The target, a HIT family protein from Pseudomonadota, poses a problem of mixed chemistry: isoleucines and a tryptophan lie among histidines, arginines and acidic loops, so a binder must cover greasy surface without stranding polar groups. All the structures and binding effects here are computed, and none is measured in a laboratory.

Target sequence: MIIIDAQEPDYPGFCRVIWRDHVREMSDLTADEQQRLMALVFTVERALRSHFTPDKINLASFGNQVPHLHWHVIPRFTQDRHFPNPVWATASRDEGYRPRVTSEELRDLINSFME

Starting binder: MDIEEFFKKRGYEAILLADPDPETGKLRYDLYIYKSDEVGDDGFVINPYAAFLPEPPDEETLKEAYKKAKKKLN

This is the structural model for those sequences.
Amino acid sequence: MIIIDAQEPDYPGFCRVIWRDHVREMSDLTADEQQRLMALVFTVERALRSHFTPDKINLASFGNQVPHLHWHVIPRFTQDRHFPNPVWATASRDEGYRPRVTSEELRDLINSFME
Amino acid sequence: MDIEEFFKKRGYEAILLADPDPETGKLRYDLYIYKSDEVGDDGFVINPYAAFLPEPPDEETLKEAYKKAKKKLN
């Protein structure tokens, strides 16, 4: 499993948790693998909540076109570009709130929550 | 050619994802490229080279992404 900065310009802190091997569905993983993957997703969520104090975290898993299970972990703010819409739907405003963070800062933040 | 094998032969790891683009709402292909030595056992946080593509990459696109990733990741 890996965690990446998604590098979405409008959504600083948007991360993806990715299962590296090719697996189609979450239920194709063993119970232990499912638990480890979701524990990592929740670690990222806790780290983002601690640092950004967002109005909400969005968690989503799609992957219709690719063989990698992946979870989006997205800090949301009432004044972000799409709120209250999903980030993939119609934008609510031309410019949204975008707190500043670097990929290095995200790495260090999330790693400090790893245990 | 397998995208992951293309990069692995060149000393990199690669993952292709396909999700809607927040800007357009249309499907976007996100090619993430990173060094093999940045991979941990239990979910390391990485800062890859990212290419956001409107279509699945062909061989020419993979070669261009490799050149750019090599510049960024060195």

The starting binder, our first running best, meets the site mainly through its first two strands and the loop between them. Below, target residues are always marked as such; all others are the binder's.

The first mutant has arginine in place of both Glu13 and Tyr32, lysine in place of Pro20 and isoleucine in place of Val39. The thing to know is that it weakens the predicted interaction. Strand 1 loses its salt bridge to target Arg20 and its hold on target Trp88, while position 32 stops hydrogen bonding to target Arg16. New packing by Ile39 apparently cannot compensate.

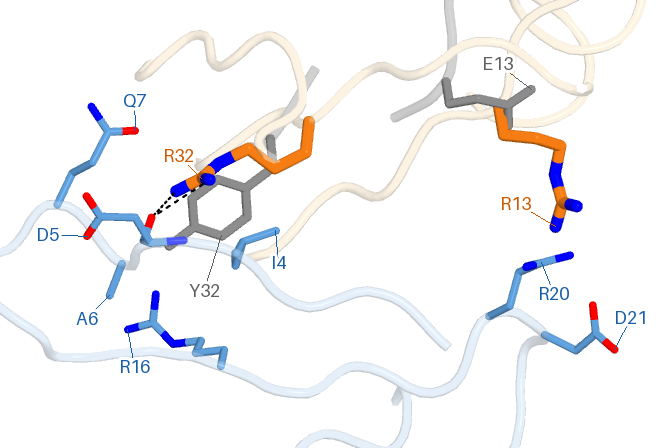
Arginine in place of Tyr32 and Glu13, with old side chains gray, new ones orange and target residues, including Ile4, Arg16 and Arg20, blue. In every panel, a dashed line is a polar contact in that particular model; the discussion ignores those that don't recur across predictions.

Our model suggests that arginine in place of Glu23, with isoleucine in place of Phe44, enhances recognition of the target. Loop position 23 trades a salt bridge to target Arg81 for one to target Asp10, formerly an awkward like-charged neighbor. On strand 3, Ile44 gains a backbone hydrogen bond to target Ile3. Either could help, and both are carried forward.

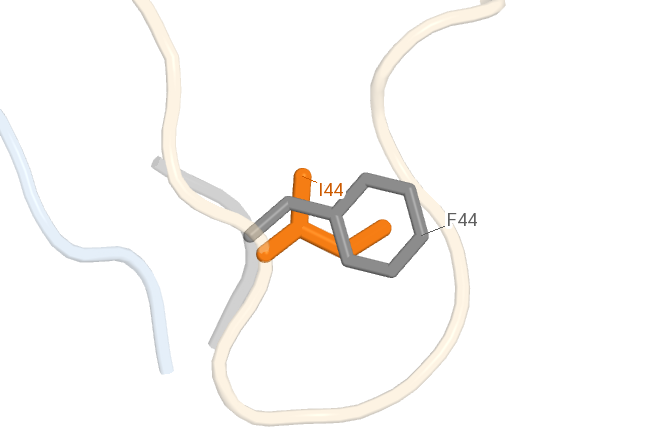
Isoleucine in place of Phe44, with no target residue near enough to draw.

With leucine in place of Pro22, phenylalanine in place of Tyr34 and glycine in place of Ile46, the next mutant is predicted to outperform the running best. Leu22 extends the loop's packing to target Tyr11 and Val87, Phe34 reaches target Ile4, and position 46 switches backbone partners from target Ile3 to target Glu104. Better hydrophobic coverage is a plausible reason, and all three stay.

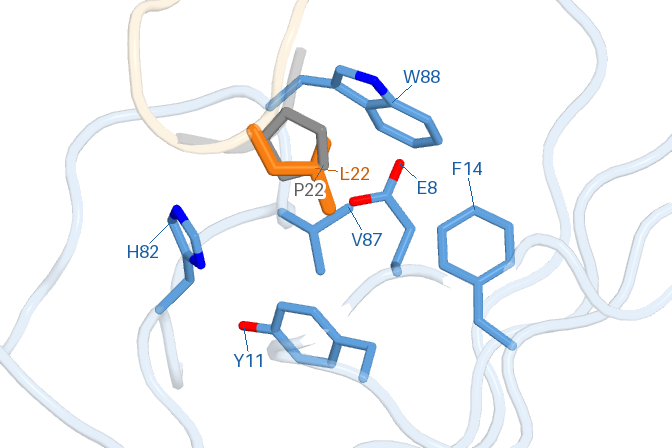
Leucine in place of Pro22, beside target Glu8, Tyr11, Val87 and Trp88.

For histidine in place of Glu4 and Tyr29, with asparagine in place of Asp19 and Leu22, computed binding shows a loss relative to the running best. Asn22 finds hydrogen bonds but abandons the hydrophobic patch around target Trp88. Neither histidine keeps a steady contact, and Asn19 drops the hydrogen bond to target His70, so the blame may be shared.

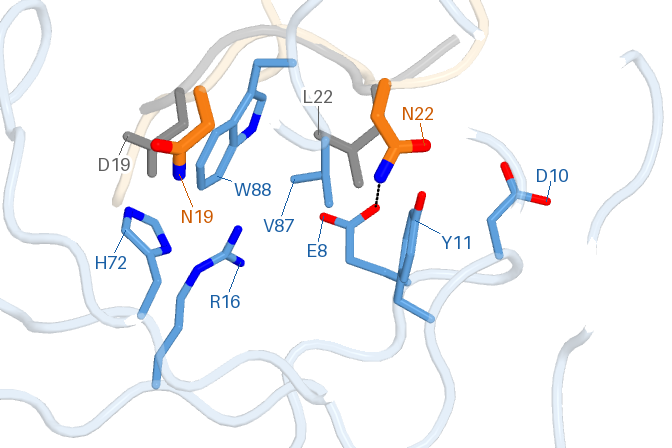
Asparagine in place of Leu22 and Asp19, near target Glu8, His72 and Trp88.

Glutamate in place of Asp19, with aspartate in place of Val39, leaves the predicted interaction about where it was. The longer Glu19 keeps the bond to target His70 and reaches target His72 and the backbone of target Gly63. Asp39, however, gives up valine's contact with target Ile2. The effects may cancel, and neither mutation is kept.

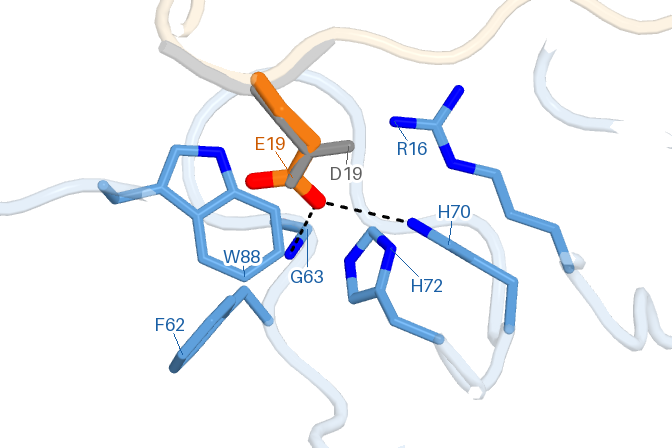
Glutamate in place of Asp19, among target Gly63, His70 and His72.

The model suggests that arginine in place of Glu4, with glutamate in place of Asp30, hinders recognition. On helix 1, Arg4 leaves target His22 for a salt bridge to target Asp21, while Glu30 still pairs with target Arg16. Backbone hydrogen bonds to target Trp88 and His82 disappear elsewhere, perhaps outweighing the new bridge.

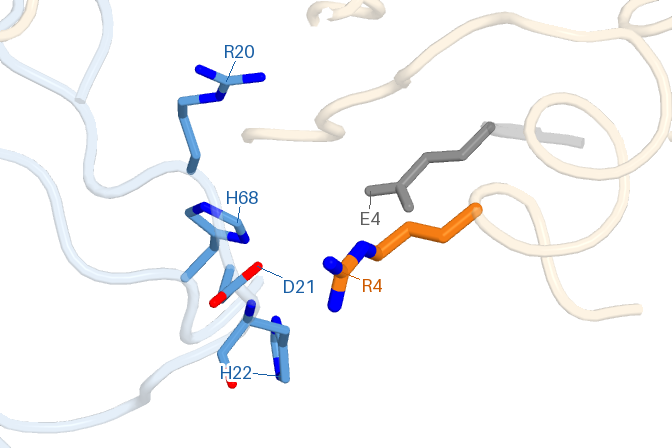
Arginine in place of Glu4, near target Asp21 and His22.

Valine in place of Pro20, leucine in place of Ile44 and threonine in place of Tyr49 give a mutant predicted to fall far below the running best. Ile44 by now nestles against target Ile3, Arg107 and Ile110, whereas leucine only grazes the target's first strand, suggesting that branching matters here. Val20 also loses the backbone bond to target Trp88; position 49 had little contact to lose.

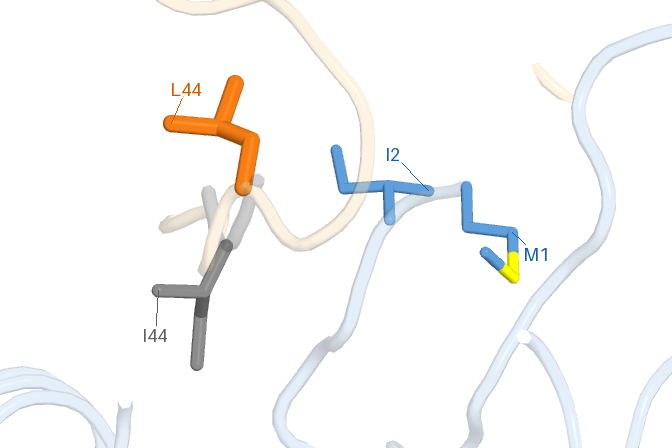
Leucine in place of Ile44, near target Met1 and Ile2, with the old binder overlaid on the new pose.

With alanine in place of Leu17 and tyrosine in place of Lys72, computed binding shows a large loss. Leu17 reaches from strand 1 to target Ile18, His68 and His70, a span that a methyl group cannot cover. Tyr72, on helix 2, makes no lasting contact, so the lost leucine is the likelier cause.

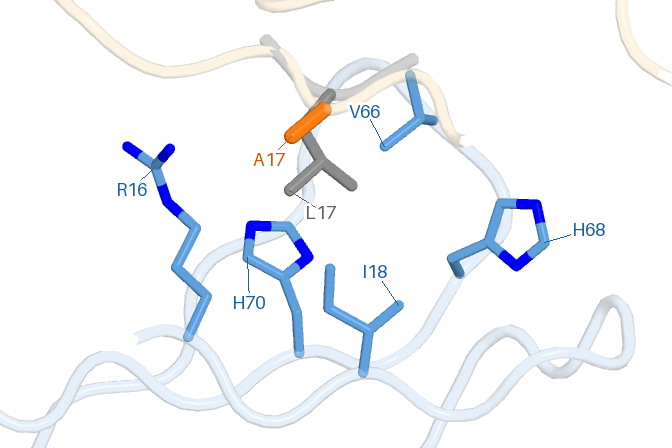
Alanine in place of Leu17, with target Ile18, His68 and His70.

The thing to know about lysine in place of Glu5, isoleucine in place of Leu16 and glutamate in place of Asp19 is that they leave predicted binding essentially alone. Positions 5 and 16 hardly engage the target. Glu19 again reaches target Gly63 and His72, but backbone bonds to target His82 and Arg20 lapse elsewhere. The running best stands.

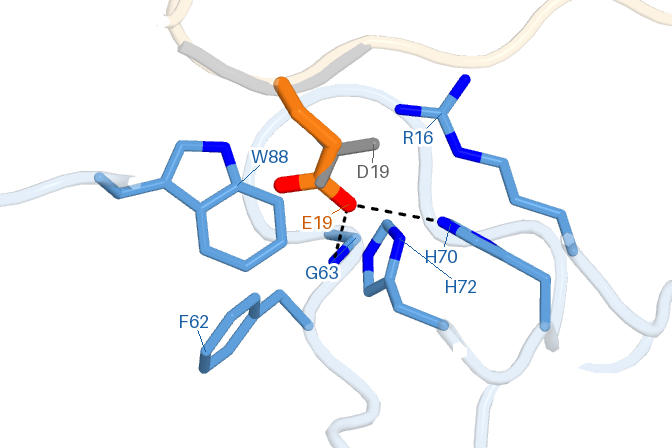
Glutamate in place of Asp19, near target Gly63, His70 and His72.

Our model suggests that aspartate in place of Glu4, glutamate in place of both Asp19 and Asp41, and phenylalanine in place of Tyr49 together enhance recognition. Asp4 still bonds to target His22, Glu41 preserves backbone bonds to target Met1 and Arg20, and Phe49 has no steady partner. Glu19 makes the same contacts as in the two tied mutants, so the contacts do not explain this gain. All four are carried forward.

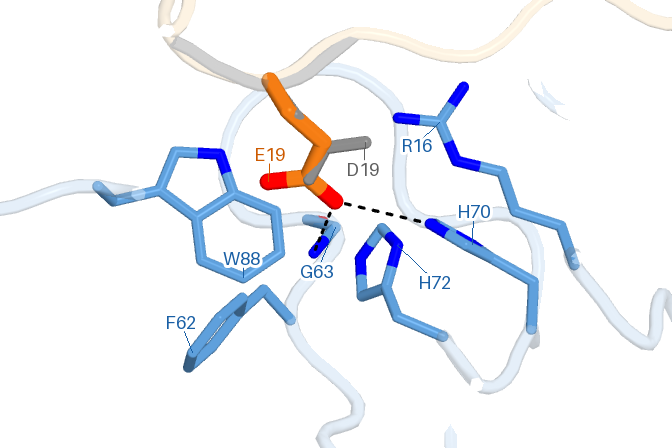
Glutamate in place of Asp19, with target Arg16, Gly63, His70 and His72.

The mutant with valine in place of Arg23 and isoleucine in place of Arg28 is predicted to underperform the running best by a wide margin. Arg23 had been bridging to target Asp10 and Glu95, and Arg28, on strand 2, to target Glu8. Hydrocarbon side chains cannot pair with these carboxylates, which probably accounts for the drop.

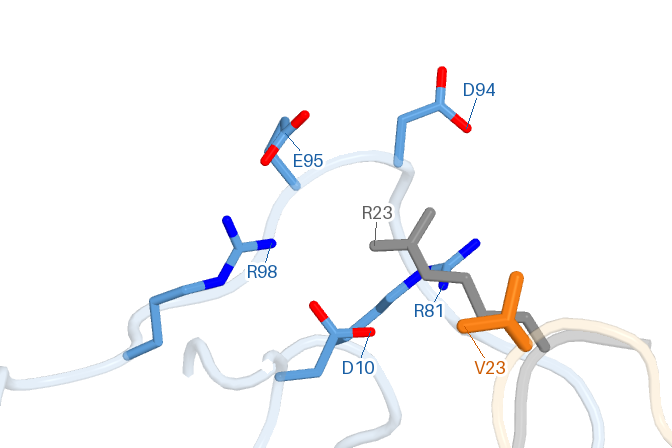
Valine in place of Arg23, near target Asp10, Arg81 and Glu95.

For tyrosine in place of Leu22, glutamate in place of Phe34, methionine in place of Asp42 and leucine in place of Val45, the computed result is a large loss of binding. Tyr22 still packs, and Glu34 pairs with target Arg20 as Glu13 lets go. Met42 forfeits the salt bridge to target Arg36, and Leu45 the backbone bond to target Ile3, suggesting a looser grip around strand 3.

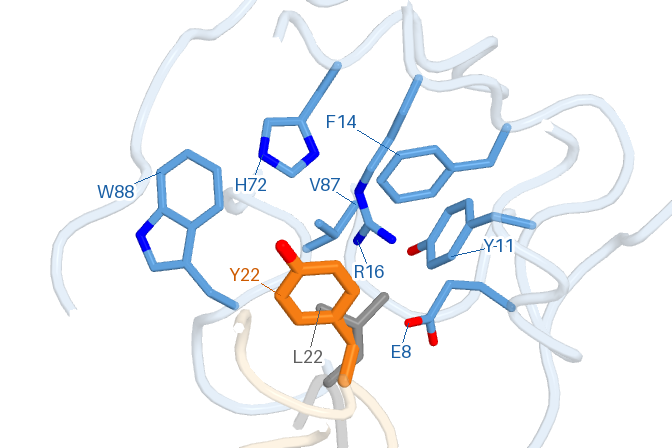
Tyrosine in place of Leu22, among target Glu8, Phe14, Val87 and Trp88.

Glutamine in place of Ala18, isoleucine in place of Glu41 and phenylalanine in place of Ile44 greatly weaken the predicted interaction. Gln18 adds a hydrogen bond to target Gln65, but Ile41 loses the backbone bonds to target Met1 and Arg20. Phe44 fails to reproduce isoleucine's packing against the target helix, as leucine did, again pointing to shape over greasiness alone.

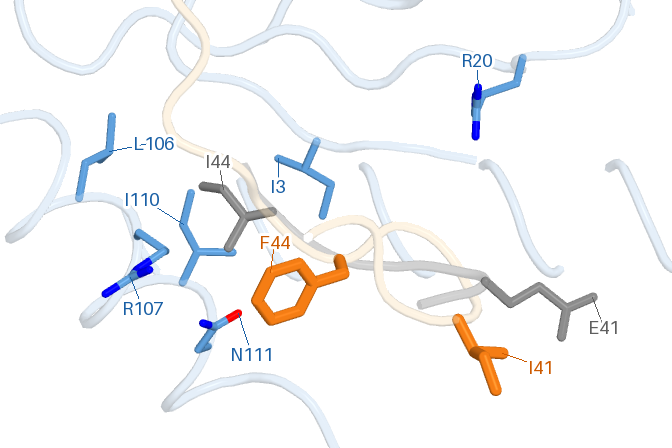
Phenylalanine in place of Ile44 and isoleucine in place of Glu41, with target Ile3, Arg20, Arg107 and Ile110.

The model suggests that asparagine in place of Leu17, histidine in place of Glu19 and lysine in place of Val45 severely hinder recognition. Polar Asn17 leaves the surface around target Ile18, echoing alanine there. His19 bonds to target Arg16 instead of target Gly63 and His70, and Lys45 loses its backbone pairing with target Ile3. Any of these could contribute.

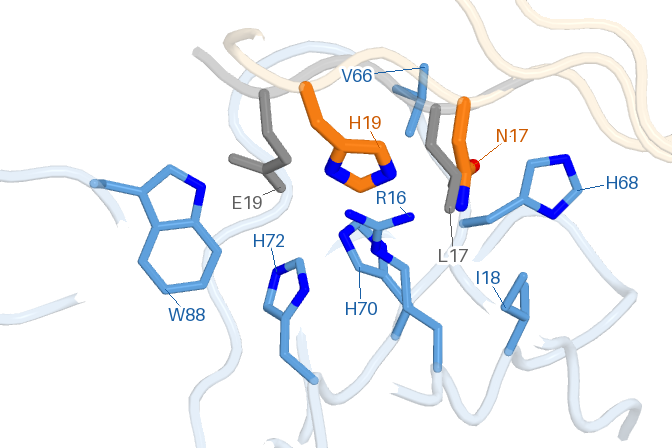
Histidine in place of Glu19 and asparagine in place of Leu17, near target Arg16, Ile18 and His70.

With valine in place of Leu22 and phenylalanine in place of Gly43, the mutant is predicted to underperform the running best. The shorter Val22 no longer reaches target Tyr11. Phe43 lies against target Met1 and Met114 but sacrifices glycine's backbone bonds to target Met1 and Ile3, perhaps because a bulky side chain disturbs strand pairing.

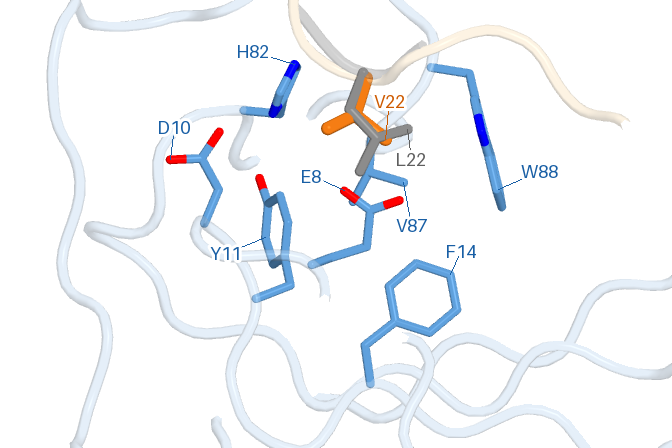
Valine in place of Leu22, beside target Tyr11, Val87 and Trp88.

For isoleucine in place of Pro20, serine in place of Asp30, aspartate in place of Glu41 and leucine in place of Gly46, computed binding falls far short of the running best. Ile20 releases target Trp88, Ser30 loses the salt bridge to target Arg16, and Asp41 disengages, although aspartate served there earlier. Leu46 bonds to target Ile3 instead of target Glu104. No single cause can be isolated.

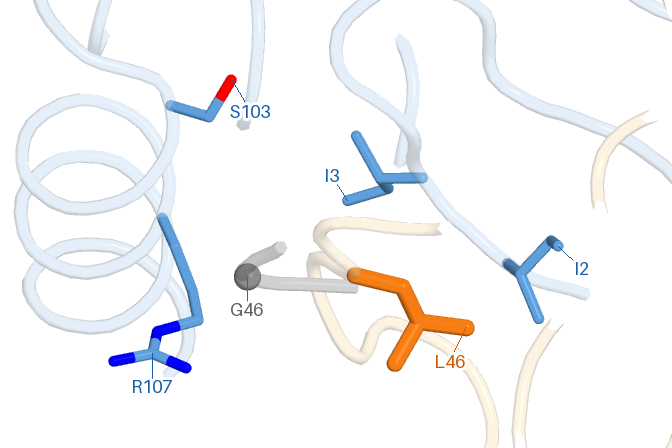
Leucine in place of Gly46, near target Ile2, Ile3, Ser103 and Arg107.

The best design overall is therefore the tenth mutant, predicted to bind far better than the start, with a confidently modelled interface.

Final binder: MDIDEFFKKRGYEAILLAEPDLRTGKLRYDLYIFKSDEVGEDGIVGNPFAAFLPEPPDEETLKEAYKKAKKKLN

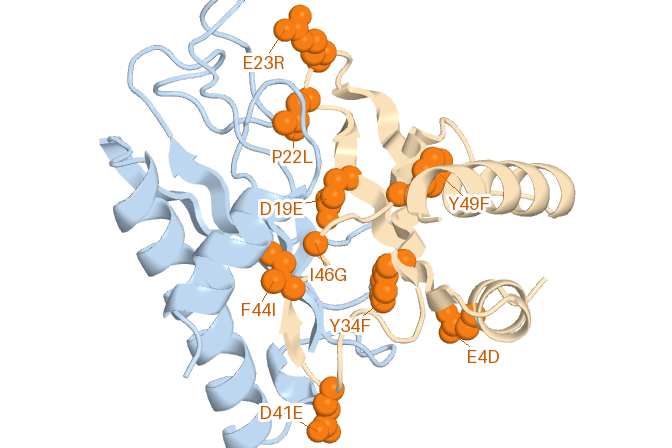
The whole final complex, with the target pale blue, the binder pale orange and side chains that differ from the start as orange spheres.

Because the mutations come in groups, preferences at single positions remain inferences. The predictions favor well-fitted aliphatic side chains at three places: Leu17 against target Ile18, His68 and His70; Leu22 against target Tyr11, Val87 and Trp88; and Ile44 between target Ile3 and the helix bearing target Ile110. Around them they favor complementary charges, with Arg23 and Arg28 facing the target's acidic loops, and Glu13, Asp30 and Asp42 facing its arginines. Either acid at position 19 suits target His70, and aromatic rings at 32 and 34 cover the target's first strand.

Backbone hydrogen bonds appear to matter too: from Pro20 to target Trp88, from positions 41, 43 and 45 to the target's first strand, and from Gly46 to target Glu104. The predictions disfavor small or polar replacements for the two leucines, leucine or phenylalanine at 44, bulk at 43 or 46, and removing the charges that form salt bridges.